Reading a minibinder interface on a Lawsonia intracellularis protein

The starting design is a 65-residue minibinder with two helices. Its target is a protein from Lawsonia intracellularis, or possibly one domain of it. All structures and binding changes here are computer predictions, with no lab measurements behind them.

Target: MLSEYQVKRLLDTANTACHYGLVGVARKIYDGVLALKPGFPPALIGQALSHIVIDEFSEAEEILTKYLEKVPDDPDAQVFLGITYMFTGRGDQSSLLFEKVAATDGAASVFAVDLLEVMKIQLQS

Starting binder: LEEELEELKEELRLLEEMRKEDLVAYAQGKGGNAKKYLKKAIAIYLQEENVGEDIEEAEEEIEEQ

Predicted starting complex, target first:
Amino acid sequence: MLSEYQVKRLLDTANTACHYGLVGVARKIYDGVLALKPGFPPALIGQALSHIVIDEFSEAEEILTKYLEKVPDDPDAQVFLGITYMFTGRGDQSSLLFEKVAATDGAASVFAVDLLEVMKIQLQS
Amino acid sequence: LEEELEELKEELRLLEEMRKEDLVAYAQGKGGNAKKYLKKAIAIYLQEENVGEDIEEAEEEIEEQ
């Protein structure tokens, strides 16, 4: 049985692998975590990340929208879905999600505020 | 102990600055190259979450002493 610390280290490794483009390695790690902890939110959100980093936005959207049906107010999933909408030209849907997260407290709220400011700059250009 | 907490807080502050710089680069970016800056900002955000958890753990340990 993996400890909480070991799970955290595995997720950090998988997230890093995503950003190096090693999505096959990352997905194997996420699958392994989910086999031990079914439905574990950071691993499910990590699977969506593995698609975002290689521009597979339809796949990321499907994962995130399915997740949000079960956990409607998860701020990380809302932010990542909003970013997926930004990448696919759906700025109105993106802004609605970021505004909801910006009204909450936490690290995701700060990120959402910054993302809203970015969208304002792009509209004015 | 207290020194380690201050190092973590400084790390968090630096990560926040890096993320904001990448977001500015994304907003000013041209064509497809701009996507890499938003993807980098995502990576930094996840690191900020990890550092934030470490800060919370360190604060709890200090409180218990």

The binder's first helix lies against target Phe111, Asp114 and Val118. Its second crosses a hydrophobic patch around target Phe80, Ile83 and Phe87 and continues toward target Lys8. Each candidate carries swaps made in the incumbent, the best design so far, and is compared with it.

Does Y26I+L38Q gain or lose predicted affinity? It loses a great deal. Binder Tyr26 rests on target Met86 and Val118, and binder Leu38 on target Ile83, Met86 and Phe87. The candidate cannot be placed reliably. Losing the ring or putting a polar amide on this greasy surface could each be responsible.

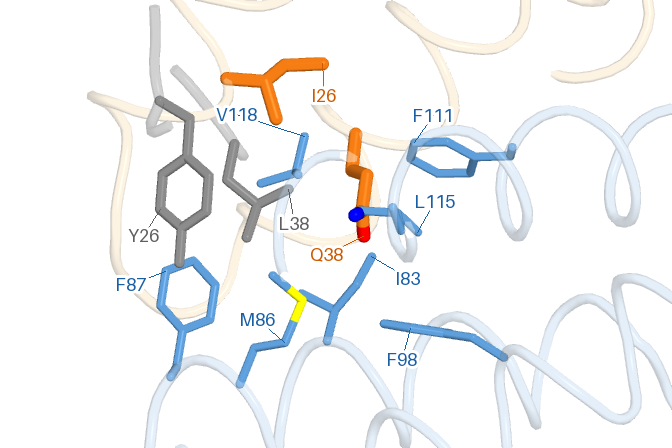
Y26I+L38Q overlaid on the earlier pose near target Ile83, Met86, Phe87 and Val118, with old side chains gray, new ones orange and target residues blue. The close-ups each come from a single predicted structure, whose polar contacts are dashed; the text goes by what most predictions agree on, which may be fewer bonds.

Is A41M+L46S expected to bind more tightly or more loosely? Far more loosely, with no dependable pose. Binder Ala41 only grazes target Phe111, while binder Leu46 packs against target Asn15 and Phe80. Serine may leave a gap, or methionine may crowd its neighbors.

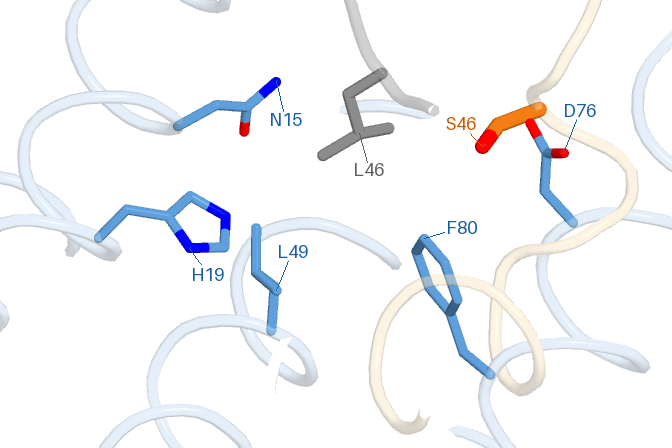
L46S overlaid on the earlier pose near target Asn15, Leu49 and Phe80.

Would I regret ordering I42M? No, predicted binding improves. Binder Ile42 touches target Phe80 and Ile83; methionine keeps both and adds target Leu49 and Ile52. Its longer, flexible chain seems to reach further into the hydrophobic patch. This candidate becomes the incumbent.

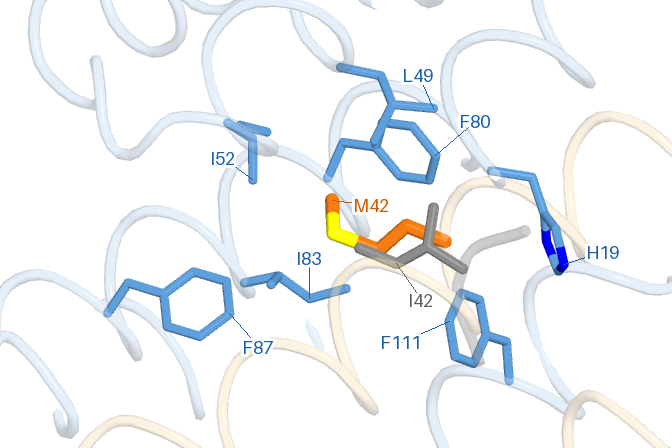
I42M among target Leu49, Ile52, Phe80 and Ile83.

How would you describe the impact of L23V+K30A on predicted binding? Negligible, most likely. Binder Val23 keeps leucine's contact with target Phe111 but loses Asp114, and binder loop position 30 makes no lasting contact as either residue. The binder's Arg19 also loses its salt bridge to target Asp114, while its Leu38 picks up packing, perhaps in compensation. The incumbent stays.

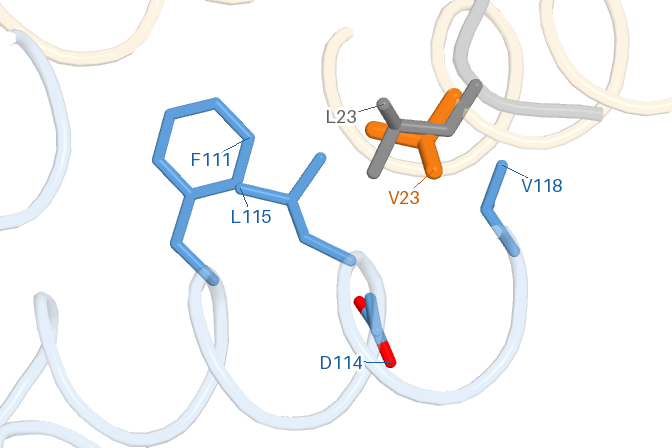
L23V beside target Phe111 and Asp114.

Is predicted binding preserved, improved or reduced after Y26L+M42I? Sharply reduced. Binder Tyr26 spans target Met86, Val118 and Gln122, whereas leucine reaches only Val118. Binder Ile42 gives up target Leu49 and Ile52. Both swaps thin the packing, and their shares of the loss cannot be separated here.

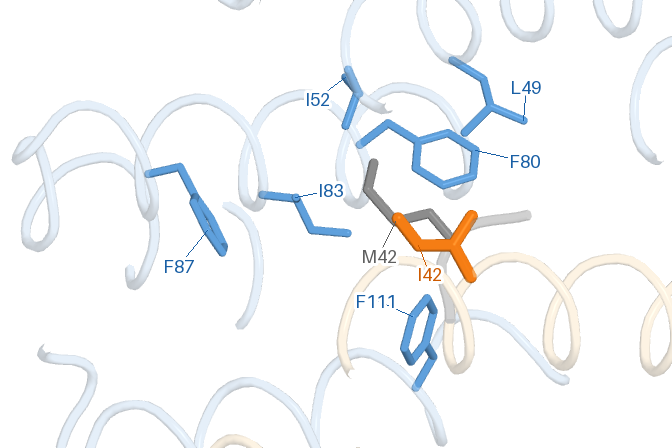
M42I near target Leu49, Ile52, Phe80 and Ile83.

Does I44L+Q47M improve binding, or is it a liability? It improves predicted binding. Binder Leu44 settles against target His19, which isoleucine only brushed. Binder Met47 trades glutamine's hydrogen bond to target Thr16 for packing on Asn15 and Thr16, and binder Asp54 gains a salt bridge to target Arg9. Even this polar surface appears to welcome nonpolar cover. Both swaps enter the incumbent, joining I42M.

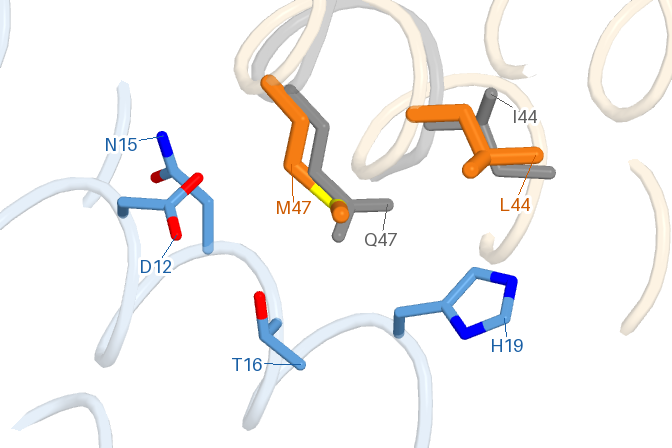
I44L+Q47M beside target Asn15, Thr16 and His19.

Does N50V+E53S gain or lose modelled affinity? It loses affinity. Binder Asn50 hydrogen-bonds to the backbone of target Lys8; valine packs on that residue, but its side chain cannot form the bond. Binder position 53 hardly meets Lys8 before or after, so the missing hydrogen bond is the likelier cause.

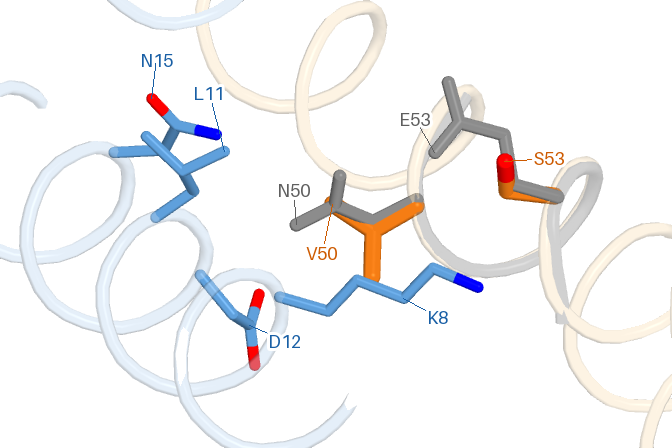
N50V+E53S near target Lys8 and Asp12.

Should K35E+E57D bind more tightly or more loosely than the incumbent? Neither; it is predicted to bind about as well and is not kept. Binder position 35 leans on target Phe87 with either charge, presumably through its carbon chain. Binder Asp57 retains the salt bridge to target Lys8 and avoids the like charge of target Glu4, without evident benefit.

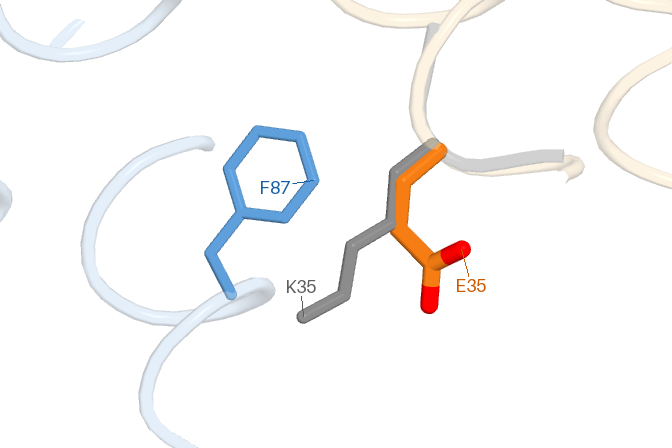
K35E beside target Phe87.

Is N50V alone an order I would regret? Probably; predicted binding gets much worse. Binder position 50 loses its hydrogen bond to the backbone of target Lys8 and has no stable contact left. Binder Leu38 also slips off target Met86. This supports a need for asparagine's polar group, though the contacts do not explain why the loss is larger without E53S.

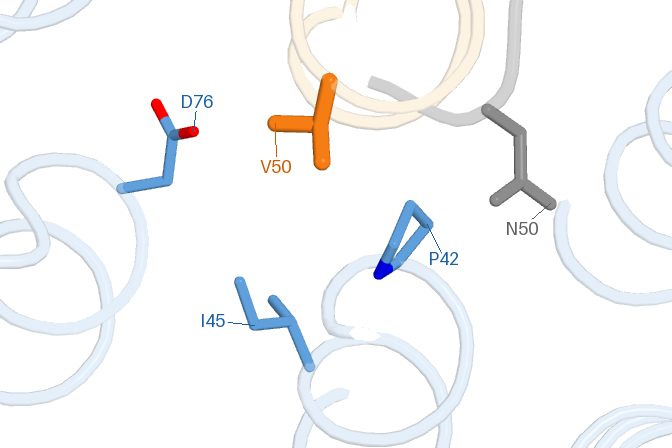
N50V near target Pro42, Ile45 and Asp76, with the old binder overlaid on the new pose.

What impact is M42I+M47Q expected to have? A strongly negative one, most likely. Binder Ile42 falls short of target Leu49 and Ile52, and binder Gln47 makes no lasting contact where methionine covered target Asn15 and Thr16. Leu44 remains in the binder, but evidently cannot make up for both reversions.

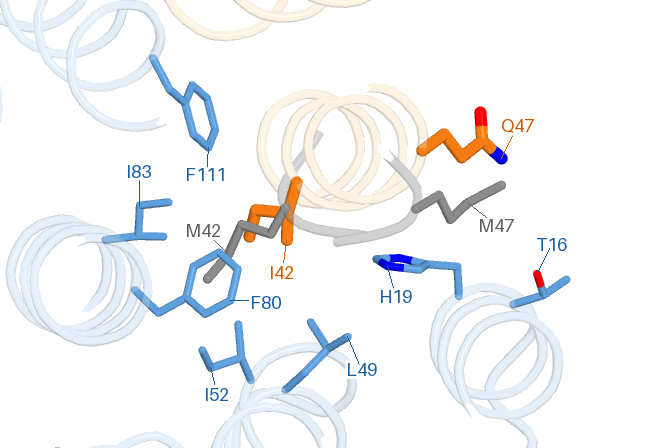
M42I+M47Q near target Thr16, Leu49, Ile52 and Phe80.

Does K40T preserve, improve or reduce modelled binding? It reduces it greatly, leaving no trustworthy pose. Binder Lys40 lies along target His19 and hydrogen-bonds to its backbone. Threonine is probably too short to do the same, and its branched side chain is less suited to a helix.

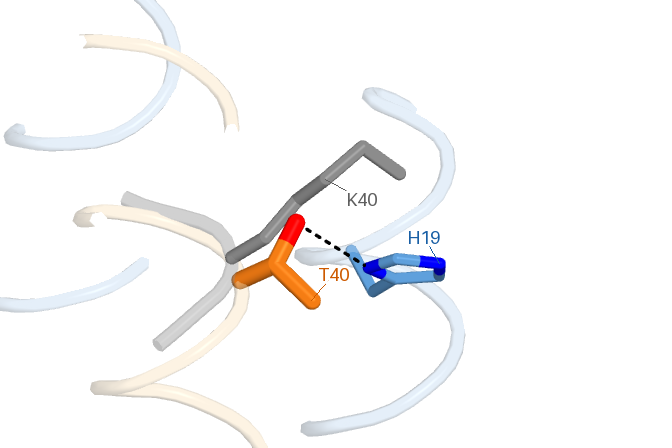
K40T beside target His19.

Is K35I+L38Y an improvement or a liability? A serious liability in the prediction, which finds no convincing placement. Binder Lys35 touches target Phe87, and binder Leu38 nestles against target Ile83, Met86 and Phe87. Tyrosine may be too bulky there, although isoleucine could contribute to the loss.

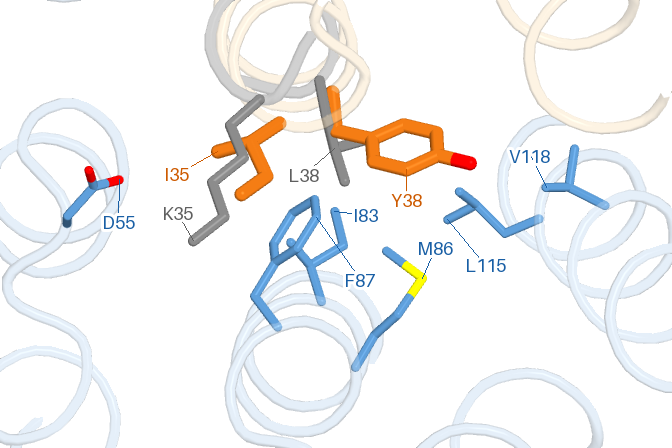
K35I+L38Y near target Ile83, Met86 and Phe87.

Is affinity predicted to rise or fall with M42F+Y45F? It falls steeply. Binder Phe42 keeps methionine's partners and adds target Phe87 and Phe111. Binder Phe45 retains tyrosine's packing but, lacking the hydroxyl, loses hydrogen bonds to target Asp76 and the backbone of Ala108. Those bonds may be essential, or the ring at 42 may fit poorly despite touching more.

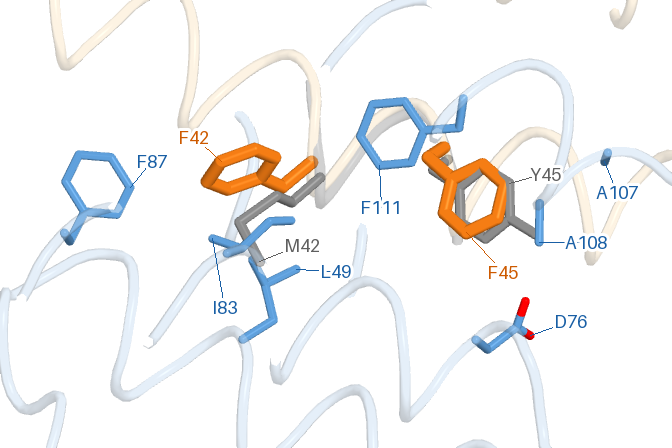
M42F+Y45F among target Leu49, Asp76, Ala108 and Phe111.

Does E63A tighten or loosen predicted binding? Neither; it is about the same. Binder position 63 has no persistent contact with the target as glutamate or alanine, so its charge probably matters little. The incumbent stays.

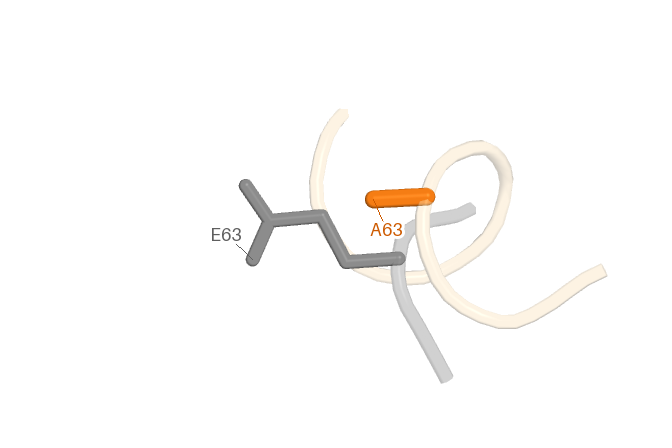
E63A, with no target residue close enough to draw.

Would I regret ordering D54K? Not really; predicted binding is essentially unchanged, and the incumbent remains. Binder Asp54 forms salt bridges with target Lys8 and Arg9, whereas lysine merely skims target Asp12. These bridges seem dispensable, perhaps because water competes well for charges at the rim.

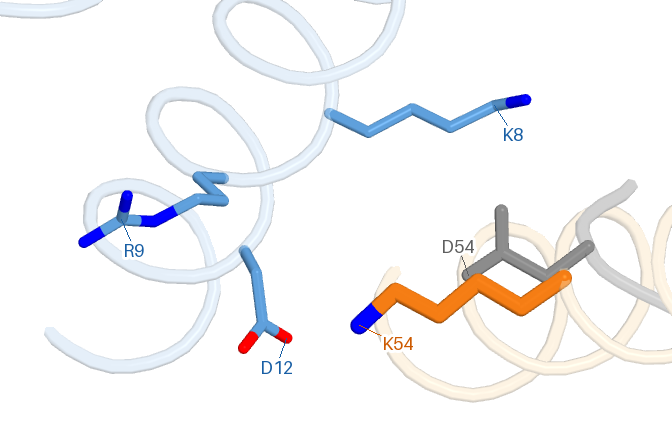
D54K near target Lys8, Arg9 and Asp12.

How would you rate the predicted effect of A43T+Y45M? Strongly negative, most likely, and the pose is uncertain. Binder Ala43 sits against target Cys18 and His19, where threonine may lack room. Methionine at binder position 45 removes both the hydrogen-bonding hydroxyl and the ring that meets target Phe80 and Phe111. Either swap could be responsible.

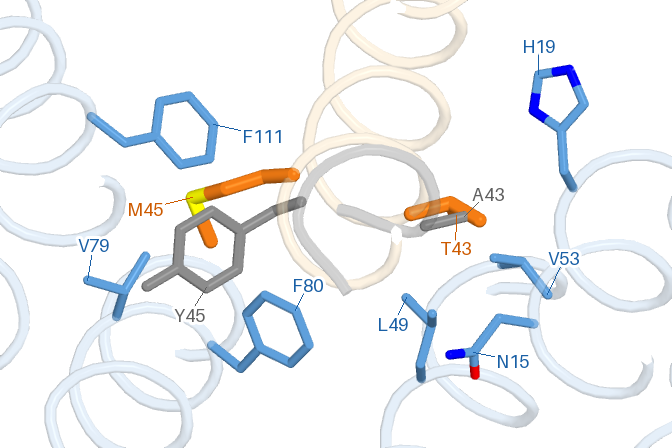
A43T+Y45M near target His19, Phe80 and Phe111.

Is predicted binding preserved, improved or reduced by M42I alone? Greatly reduced. Binder Ile42 touches target Leu49, Phe80 and Ile83 but misses Ile52. With nothing else changed, this confirms a modelled preference for methionine, plausibly for its reach and unbranched shape.

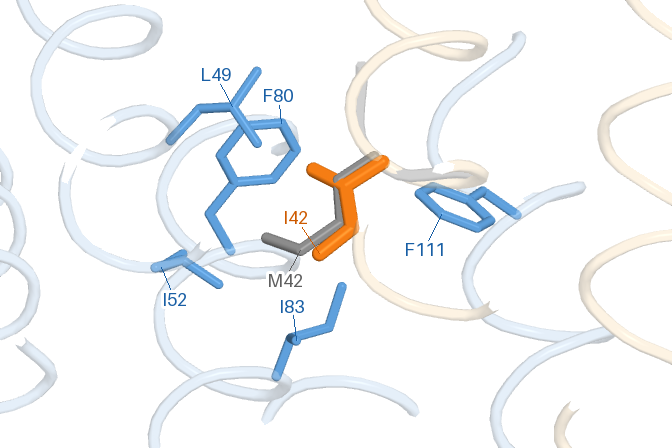
M42I among target Leu49, Ile52, Phe80 and Ile83.

The best design carries I42M+I44L+Q47M. It is predicted to bind far better than the starting design, with a confidently modelled interface.

Final binder: LEEELEELKEELRLLEEMRKEDLVAYAQGKGGNAKKYLKKAMALYLMEENVGEDIEEAEEEIEEQ

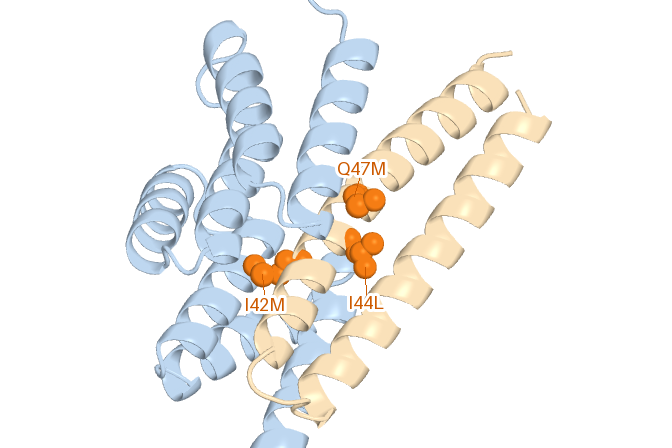
The final complex, with the target pale blue, the binder pale orange and side chains that differ from the start as orange spheres.

The predictions favor a closely fitted hydrophobic center. Methionine at binder position 42 suits target Leu49, Ile52, Phe80 and Ile83, while binder Leu44 and Met47 together cover target His19, Asn15 and Thr16. Binder Tyr26, Leu38, Ala43, Tyr45 and Leu46 look worth keeping, though each was changed only in pairs. Tyr45 supplies both a ring and a hydroxyl, the latter apparently serving target Asp76 and Ala108.

They also favor polar side chains that reach the target's backbone: binder Lys40 at target His19, and binder Asn50 at target Lys8. Charge at binder positions 30, 35, 54 and 63 appears to matter much less. The swaps to avoid are isoleucine at binder position 42, those that remove the backbone hydrogen bonds, and probably those that change the size or polarity of the closely packed residues around them.